Substitutions in a minibinder against virB7

The target is the type IV secretion system putative lipoprotein virB7, from unclassified Alteromonadaceae.

Target sequence: MKKLIFAAVAALFVSSCSTVPKISSETTAEPGREGFYAVTNLQQFASAQIKNADVFQKYTKVIYSELNVADIEIDKSRLSRSNDYWELKDKDVTAAQRMFVEQLNKYYQKERNLSRVSDAQENTLKVEVALTKYRPNAPRDDSRGRGAGEMYFTEGAGRLYMVTQVSDAQSGELLAVFEDDRELGSTWEKDSQTNNTRRFKQGLYTWIQRIDNAIAQLR

Starting binder: SKLLDLFKKGGLDKKDFYQFLKKRLEFLKERKKKNGGKSESDDFRIELIKQLLKNPEMFDRFYKSYKRNPKKVYKILFGNDDDDDDD

Predicted starting complex, target first:
């Protein structure tokens, strides 16, 4: 009787272990990530790899690098016409970088797991988010992408892909790499610059939150 | 109506949902004609439904959205004019 009661209580406390990261016992051989360990159950990232479990306990602070969009690929495979227009312009890169800062400010205006700082300090992580691919669901909402009066409707703007590198801010030592992809938006609406800007901001905010929570789970 | 209650609960299968869209399109076209083309929201819905009926891949994705969240899809198709039920 005492063992059954104790086991039931222990099972209750363990029943939420689905949120516990699972770290591989073997290192990866992936180029550029040799000696890292794969991690599953980490904030729904499609891929996560870490140097080792013990490295994150000391970190209390974070600096974010500028959003890296320099090498983003545009995948036009979802566009319905073979010559549908979609190009990324310099002003789009600048706008995306500004929106990333806006979402960082919005997220970190409250007390979070890490404290955002402006310069490299002891126990500070440096986080670089790179957008590596975008697969739009509709041609670009401008005069090059659409004729006058043309309307497109999408459940999301497109699929956005990212790689996040986490390093020690002073030494530059790489400590983690997170990879993910997500649809920008979750409801059918007019595919427009205004709606897609909102969808993009929401996607960035979610990744910022997941990165902060992922570090907390690893500490 | 009972049909609208079933719709809001996600109860239409793919075939019935397609027929529902066809009837909705006919209704919206007729309302636009009677109103002299005064509603931009009706123009939005007419064009959306025309594209759904013409593009099977788009229709399939929209139907999946209906099954996930039928009330959200109802709002897309009917908006704020819940009083346009003429049953």
């Amino acid at each position: 009787m005492k063992k059954l009661i104790f086991a039931a209580v222990a099972a209750l406390f363990v029943s939420s272990c689905s949120t516990v990261p699972k770290i591989s016992s073997e290192t990866t051989a992936e180029p550029g990530r040799e000696g890292f360990y794969a991690v599953t159950n980490l904030q729904q990232f499609a891929s996560a790899q870490i140097k080792n479990a013990d490295v994150f306990q000391k970190y209390t602070k974070v600096i974010y690098s500028e959003l890296n969009v320099a090498d983003i690929e545009i995948d036009k495979s979802r566009l319905s016409r073979s010559n549908d227009y979609w190009e990324l312009k310099d002003k789009d890169v600048t706008a995306a970088q500004r929106m990333f800062v806006e979402q960082l400010n919005k997220y970190y205006q409250k007390e979070r797991n890490l404290s955002r700082v402006s310069d490299a300090q002891e126990n500070t992580l440096k986080v670089e988010v790179a957008l590596t691919k975008y697969r739009p669901n509709a041609p670009r909402d401008d005069s090059r992408g659409r004729g006058a009066g043309e309307m497109y409707f999408t459940e999301g703007a497109g699929r956005l892909y990212m790689v996040t590198q986490v390093s020690d801010a002073q030494s530059g030592e790489l400590l983690a790499v997170f990879e993910d992809d997500r649809e920008l938006g979750s409801t059918w609406e007019k595919d427009s610059q205004t709606n897609n800007t909102r969808r993009f901001k929401q996607g960035l905010y979610t990744w910022i939150q997941r990165i902060d929570n992922a570090i907390a789970q690893l500490r | 109506s009972k049909l609208l209650d079933l719709f809001k609960k996600g109860g239409l299968d793919k075939k019935d949902f397609y027929q529902f869209l066809k009837k909705r399109l006919e209704f919206l076209k007729e309302r636009k004609k009677k109103n002299g083309g005064k509603s931009e929201s009706d123009d939005f819905r007419i064009e959306l439904i025309k594209q759904l009926l013409k593009n099977p891949e788009m229709f399939d994705r929209f139907y999946k959205s209906y099954k996930r969240n039928p009330k959200k899809v109802y709002k897309i198709l009917f908006g704020n004019d819940d009083d346009d039920d003429d049953d």

All structures and effects on binding described here come from computation, and none has been measured.

1. Binder substitutions L48F in helix 3 and R61M in helix 4 are together predicted to be helpful. L48 touches only the target's F153, while the larger phenylalanine also reaches target W188. Methionine at 61 lies against W188, as the arginine did, and binder M58 moves from W188 to target Y152. Bridging two aromatic rings may be useful, but neither substitution is tested alone. This design becomes the running best.

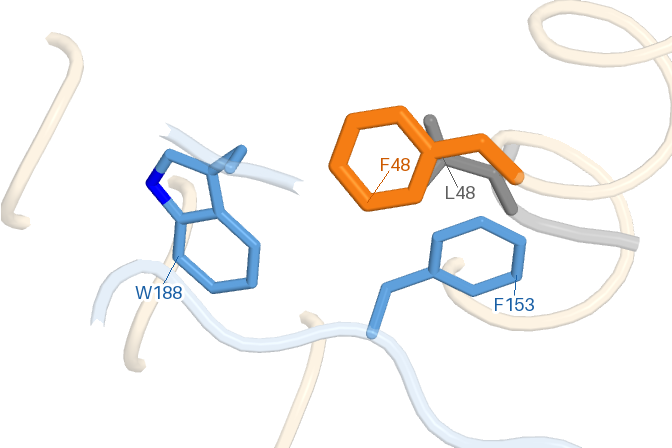
L48F beside target F153 and W188, with the old side chain gray, the new one orange and the target's residues blue. Here and below, any dashes link polar atoms that lie close in one sampled model; a bond that most other predictions lack is treated as absent in the text.

2. L3M in helix 1 with M58Q in helix 4 is predicted to be harmful. Position 3 has no steady contact with the target. M58 rests on target Y152 and F153, whereas glutamine keeps Y152 but trades the F153 packing for a backbone hydrogen bond. Binder E47 also loses F153. A polar amide may suit this aromatic patch less well than methionine, and the pair is dropped.

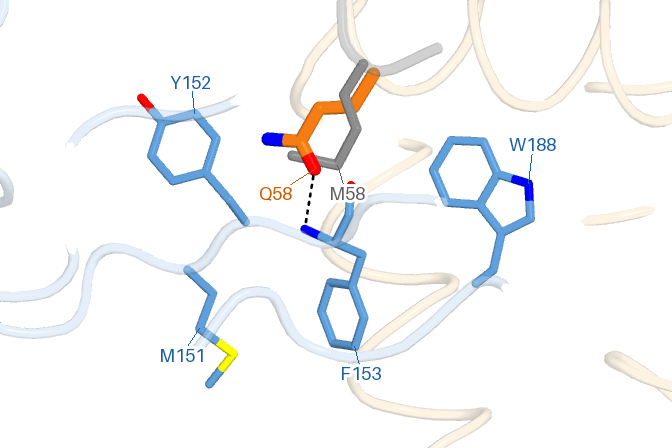
M58Q with target M151, Y152, F153 and W188.

3. The combination of E47D in helix 3 with M58Q and M61R is predicted to be tolerated, with no real change from the running best. The shorter D47 only grazes target F153, where E47 lay against both it and M151. Q58 behaves as before, and R61 hydrogen bonds to the backbone of target R78 and N137. Gains and losses may cancel, and nothing is carried forward.

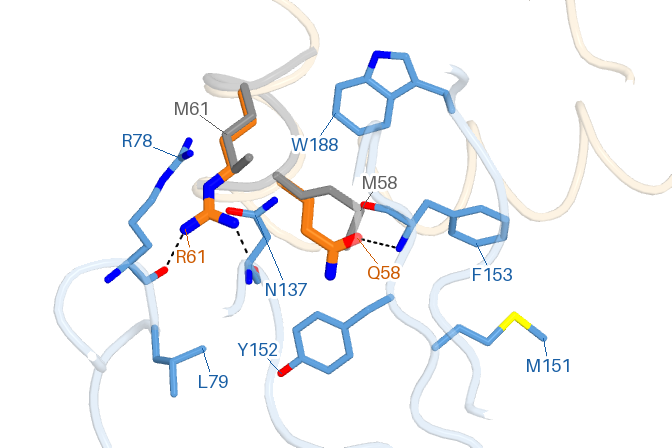
M58Q and M61R among target residues including R78, N137, Y152, F153 and W188.

4. Pairing the loop substitution S39N with M61R is predicted to be advantageous. Neither residue at 39 holds a target contact. R61 keeps methionine's packing on target W188 and adds hydrogen bonds to the backbone of target R78 and N137. Arginine offers both a long nonpolar stem and a hydrogen-donating tip, which plausibly outweighs sitting near the positive charge of R78. The running best now carries S39N and L48F, with the original R61 restored.

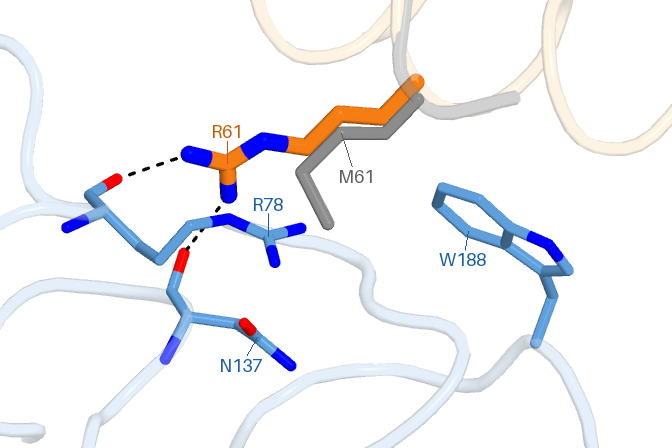
M61R with target R78, N137 and W188.

5. F44M and Q51R, both in helix 3, are predicted to be severely damaging. In the running best, F44 leans on target F153, and Q51 on target M151 and F153. The variant cannot be placed reliably on the target, so its contacts are unknown. Losing a ring or bringing a charge to this nonpolar patch could each be responsible.

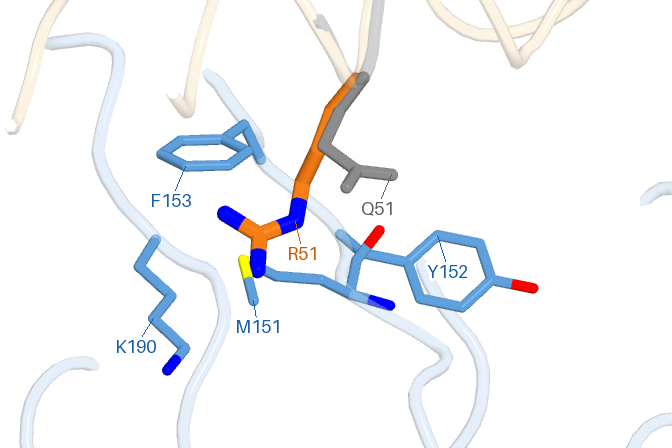
Q51R laid onto the earlier design's pose, near target M151, Y152, F153 and K190.

6. In helix 4, E57L with F62Y is predicted to be very harmful. Beforehand, E57 touches target S80 and F62 sits against target W188. Afterwards, no convincing bound arrangement emerges. Leucine removes a polar partner for the serine, and tyrosine adds a hydroxyl that may fit poorly beside the tryptophan, but both explanations are conjecture.

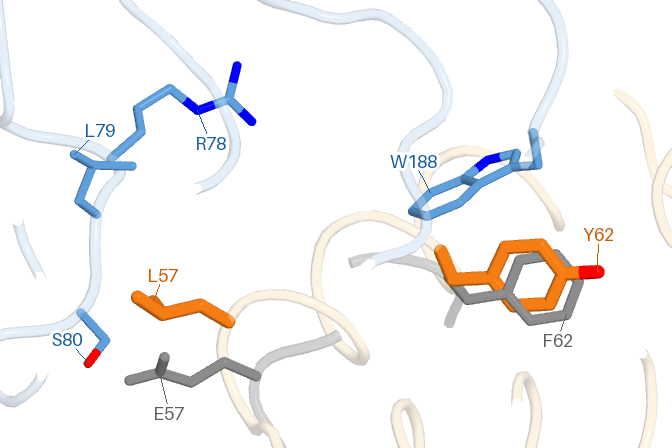
E57L and F62Y with target R78, L79, S80 and W188.

7. F44M, the loop substitution N55D and F62G are predicted to be highly damaging as a set. N55 only brushes target Y152, while the two phenylalanines cover target F153 and W188. The variant's placement is uncertain. Removing both rings is a likely cause, and glycine may also destabilize helix 4.

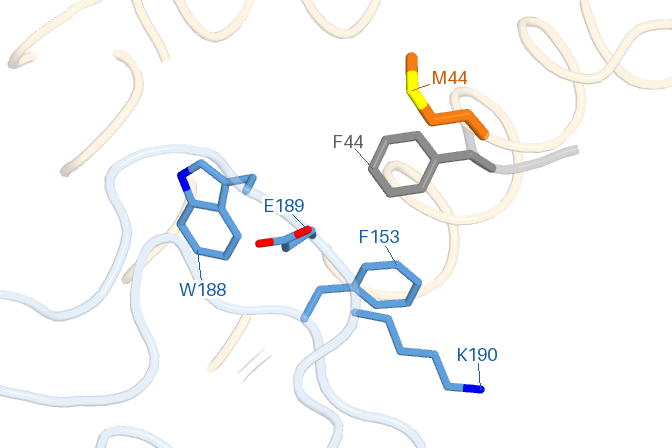
F44M superimposed on the earlier design's pose, with target F153, W188, E189 and K190.

8. Two neighbouring tyrosines, E57Y and M58Y, are predicted to be strongly harmful. Position 57 leaves target S80 to pack on target R78 and bond to its backbone. Y58 keeps target Y152, gives up F153 and bonds to the backbone of N137. Meanwhile, binder R61 loses its bonds to both R78 and N137, so the tyrosines appear to displace existing interactions as they form their own.

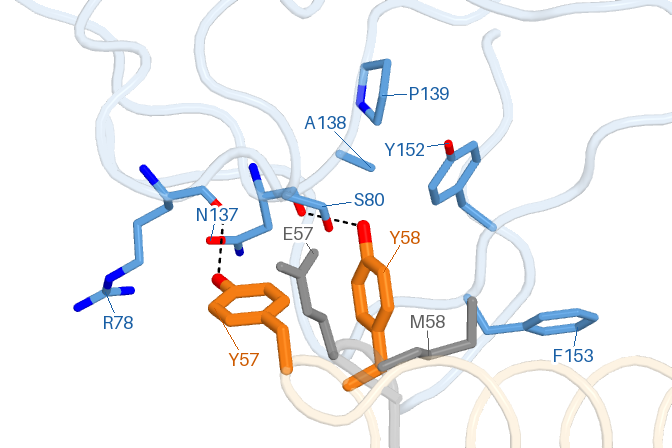
M58Y and E57Y among target residues including R78, S80, N137, Y152 and F153.

9. Changing helix 4 by E57I, R61A and F62M is predicted to be very damaging. I57 still touches target S80, and A61 and M62 still touch target W188. However, alanine cannot make arginine's bonds to the target backbone, and methionine lacks phenylalanine's flat face. Binder K72 also loses its salt bridge to target E155. Keeping nonpolar contact with the same partners is apparently not enough.

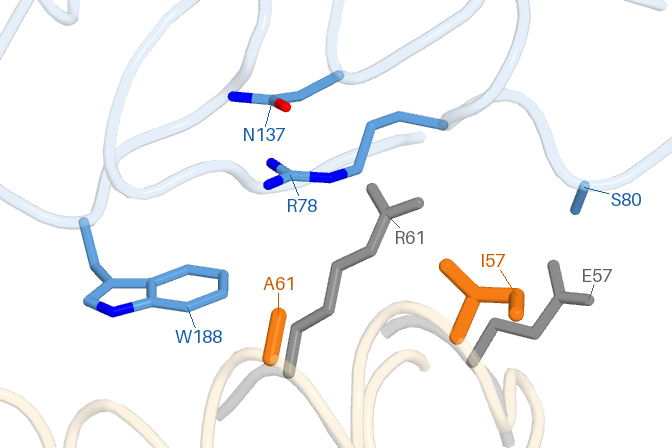
R61A and E57I with target R78, S80, N137 and W188.

10. M58Q, this time with the loop substitution N69D, is predicted to be harmful. Position 69 makes no lasting target contact in either form. Q58 again swaps packing on target F153 for a bond to its backbone, and binder Q51 gains a bond to the backbone of target M151. As in design 2, the added hydrogen bonds do not seem to repay the lost packing.

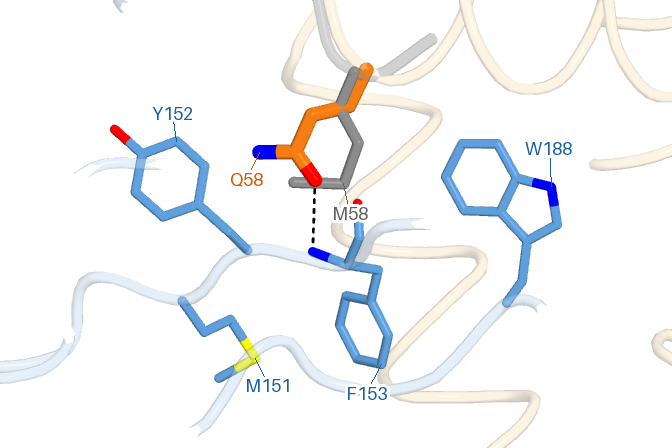
M58Q beside target M151, Y152, F153 and W188.

11. R61I and R68K in helix 4 are predicted to be severely damaging. Isoleucine retains target W188 but cannot bond to the backbone of R78 or N137. Lysine keeps the charge at 68 yet loses the salt bridge to target E155, perhaps because its reach is shorter. Binder S65 also loses its bond to E155 and its packing on W188, so several contacts along the helix go at once.

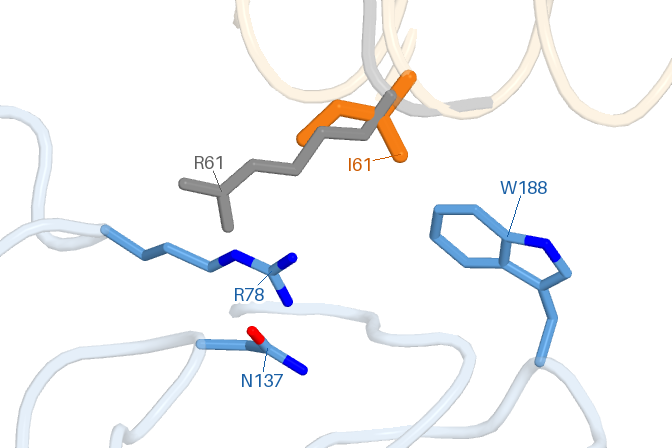
R61I with target R78, N137 and W188.

12. Together, E47A, R61K and S65D are predicted to be very harmful. No dependable pose is available to show new contacts. S65 had hydrogen bonded to target E155 and W188, and aspartate there would probably repel the glutamate. Alanine also offers less surface to target M151 and F153, and lysine has fewer ways than arginine to bridge two backbone groups.

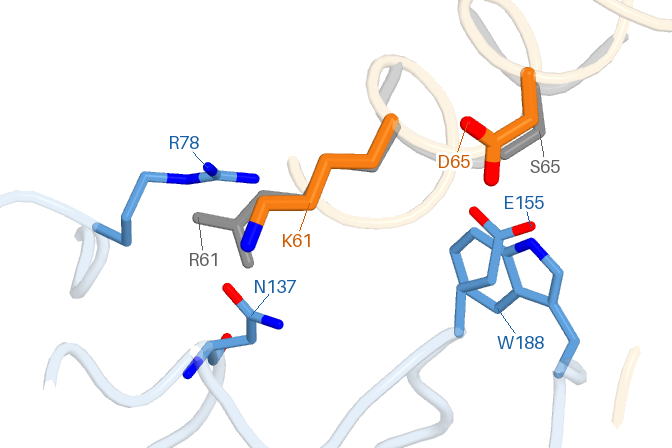
R61K and S65D laid onto the earlier design's pose, with target R78, N137, E155 and W188.

13. The design with M58D, F62W and, in helix 5, K72Y is predicted to be highly damaging. Its position on the target is unresolved, leaving only the old contacts as clues. Aspartate puts a charge where methionine met target Y152 and F153, and tryptophan may crowd target W188. Tyrosine cannot reproduce K72's salt bridge to target E155 and may lose its bond to the S186 backbone.

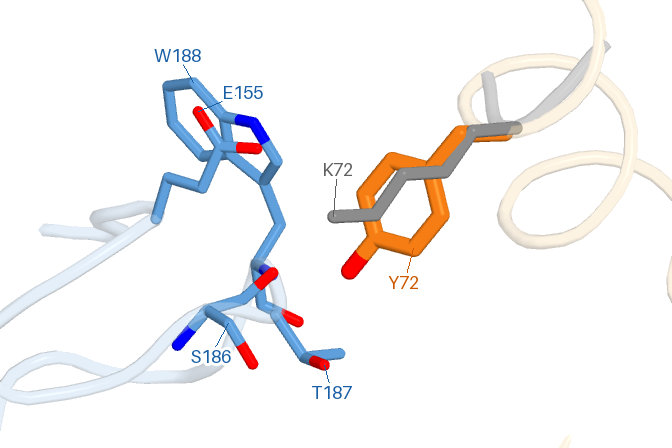
K72Y superimposed on the earlier design's pose, near target E155, S186, T187 and W188.

14. K22Q in helix 2 with the reversion F48L is predicted to be strongly harmful. Position 22 has no steady target contact before or after. Leucine at 48 keeps target F153 but no longer reaches W188. That is the only visible loss, and it may not account for so large a drop, since an indirect effect of K22Q cannot be excluded.

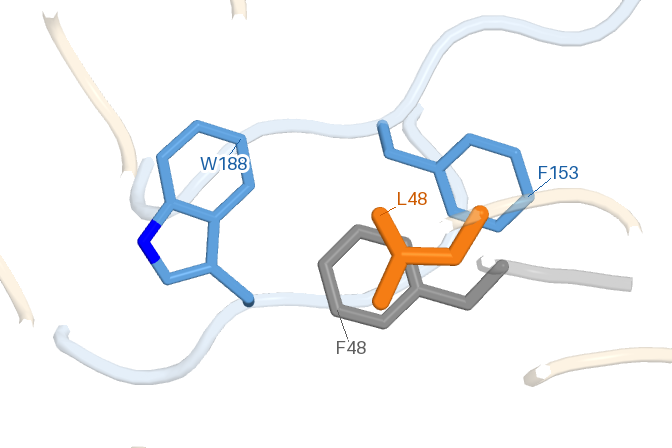
F48L with target F153 and W188.

15. R61M combined with I76Q in helix 5 is predicted to be damaging. Both positions still touch target W188, and Q76 adds a bond to its backbone. M61, however, gives up the bonds to target R78 and N137. This mirrors design 4 and suggests that those bonds matter, although the more polar residue at 76 could contribute.

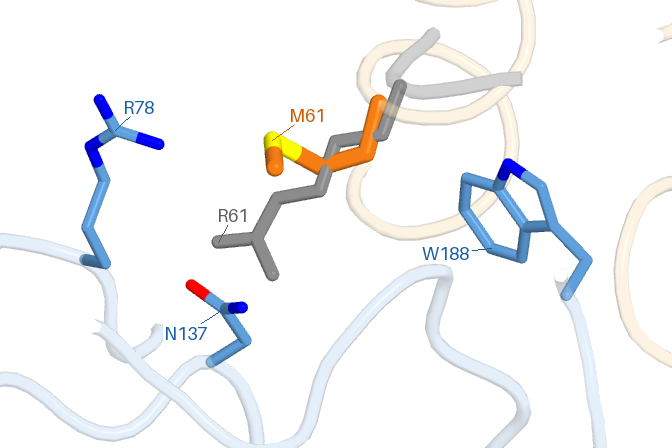
R61M beside target R78, N137 and W188.

16. D16E and Y18F in helix 2, along with M58Q, are predicted to be harmful. Neither helix 2 position engages the target steadily. Q58 bonds to the backbone of target M151 and F153, and binder E47 gains a salt bridge to target K190. Against that, position 58 stops packing on F153 and binder R61 stops packing on target W188. Polar gains again seem a poor exchange for contact with the rings.

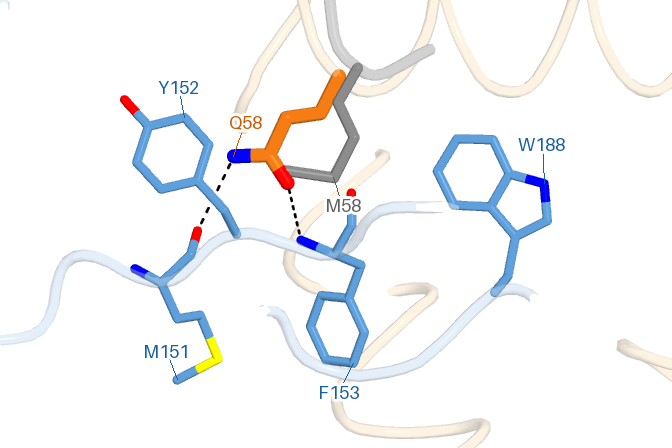
M58Q near target M151, Y152, F153 and W188.

17. Introducing E57Y and R68W is predicted to be very damaging. Y57 packs on target R78 and hydrogen bonds to it, replacing glutamate's contact with S80. W68 loses the salt bridge to target E155 and finds no steady partner. Losing that charge pair is a plausible cause, as in design 11, but E57Y also appears in design 8 and may share the blame.

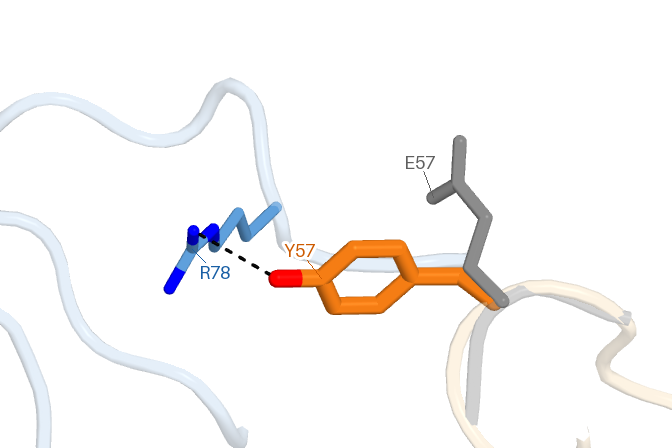
E57Y beside target R78, with the old binder laid onto the new pose.

18. K32R in helix 2 with E47D and F48L is predicted to be advantageous. Position 32 has no steady target contact, D47 keeps glutamate's packing on target M151 and F153, and L48 holds F153 while releasing W188. Binder K72 trades its salt bridge to target E155 for packing on T187. These contacts do not explain the gain, but they indicate that the F48 contact with W188, also lost in design 14, is dispensable here. This design becomes the running best.

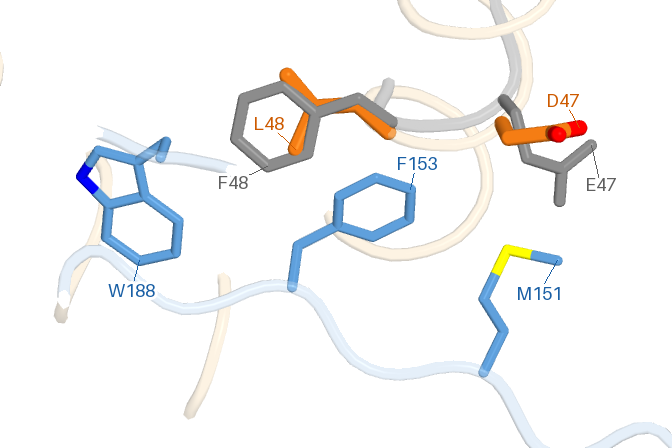
E47D and F48L with target M151, F153 and W188.

The best design overall is design 18: SKLLDLFKKGGLDKKDFYQFLKKRLEFLKERRKKNGGKNESDDFRIDLIKQLLKNPEMFDRFYKSYKRNPKKVYKILFGNDDDDDDD

It differs from the start by K32R, S39N and E47D, since positions 48 and 61 have returned to their original residues. It is predicted to bind far better than the start, with a confidently modelled interface. Only D47 among the three contacts the target steadily, and none is tested alone, so the gain cannot be assigned to any one of them.

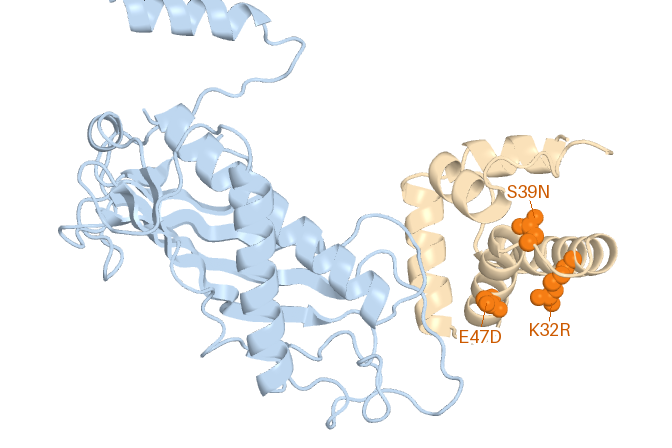
The whole final complex, with the target pale blue, the binder pale orange and the side chains that differ from the start as orange spheres.

The predictions favor a binder that covers the aromatic residues in the target's loops. On binder helix 3, F44, D47, L48 and Q51 surround target F153, with D47 and Q51 also meeting M151. Either leucine or phenylalanine can serve at 48, depending on the accompanying substitutions. Nonpolar methionine is favored at 58, against target Y152 and F153, while phenylalanine at 62 and isoleucine at 76 cover target W188.

Around that packing, the predictions favor specific polar side chains: glutamate at 57 for target S80, arginine at 61 for the backbone of target R78 and N137, a small neutral serine at 65 for target E155 and W188, arginine at 68 for E155, and lysine at 72 for target S186 and T187.

They disfavor polar replacements for M58, even those that add hydrogen bonds, as well as nonpolar or aromatic residues at 57, new charges at 51 or 65, and replacing F44, F62 or R68. Replacing R61 is also disfavored once it reaches the target backbone. Because every design changes several residues, each of these preferences is inferred from combinations.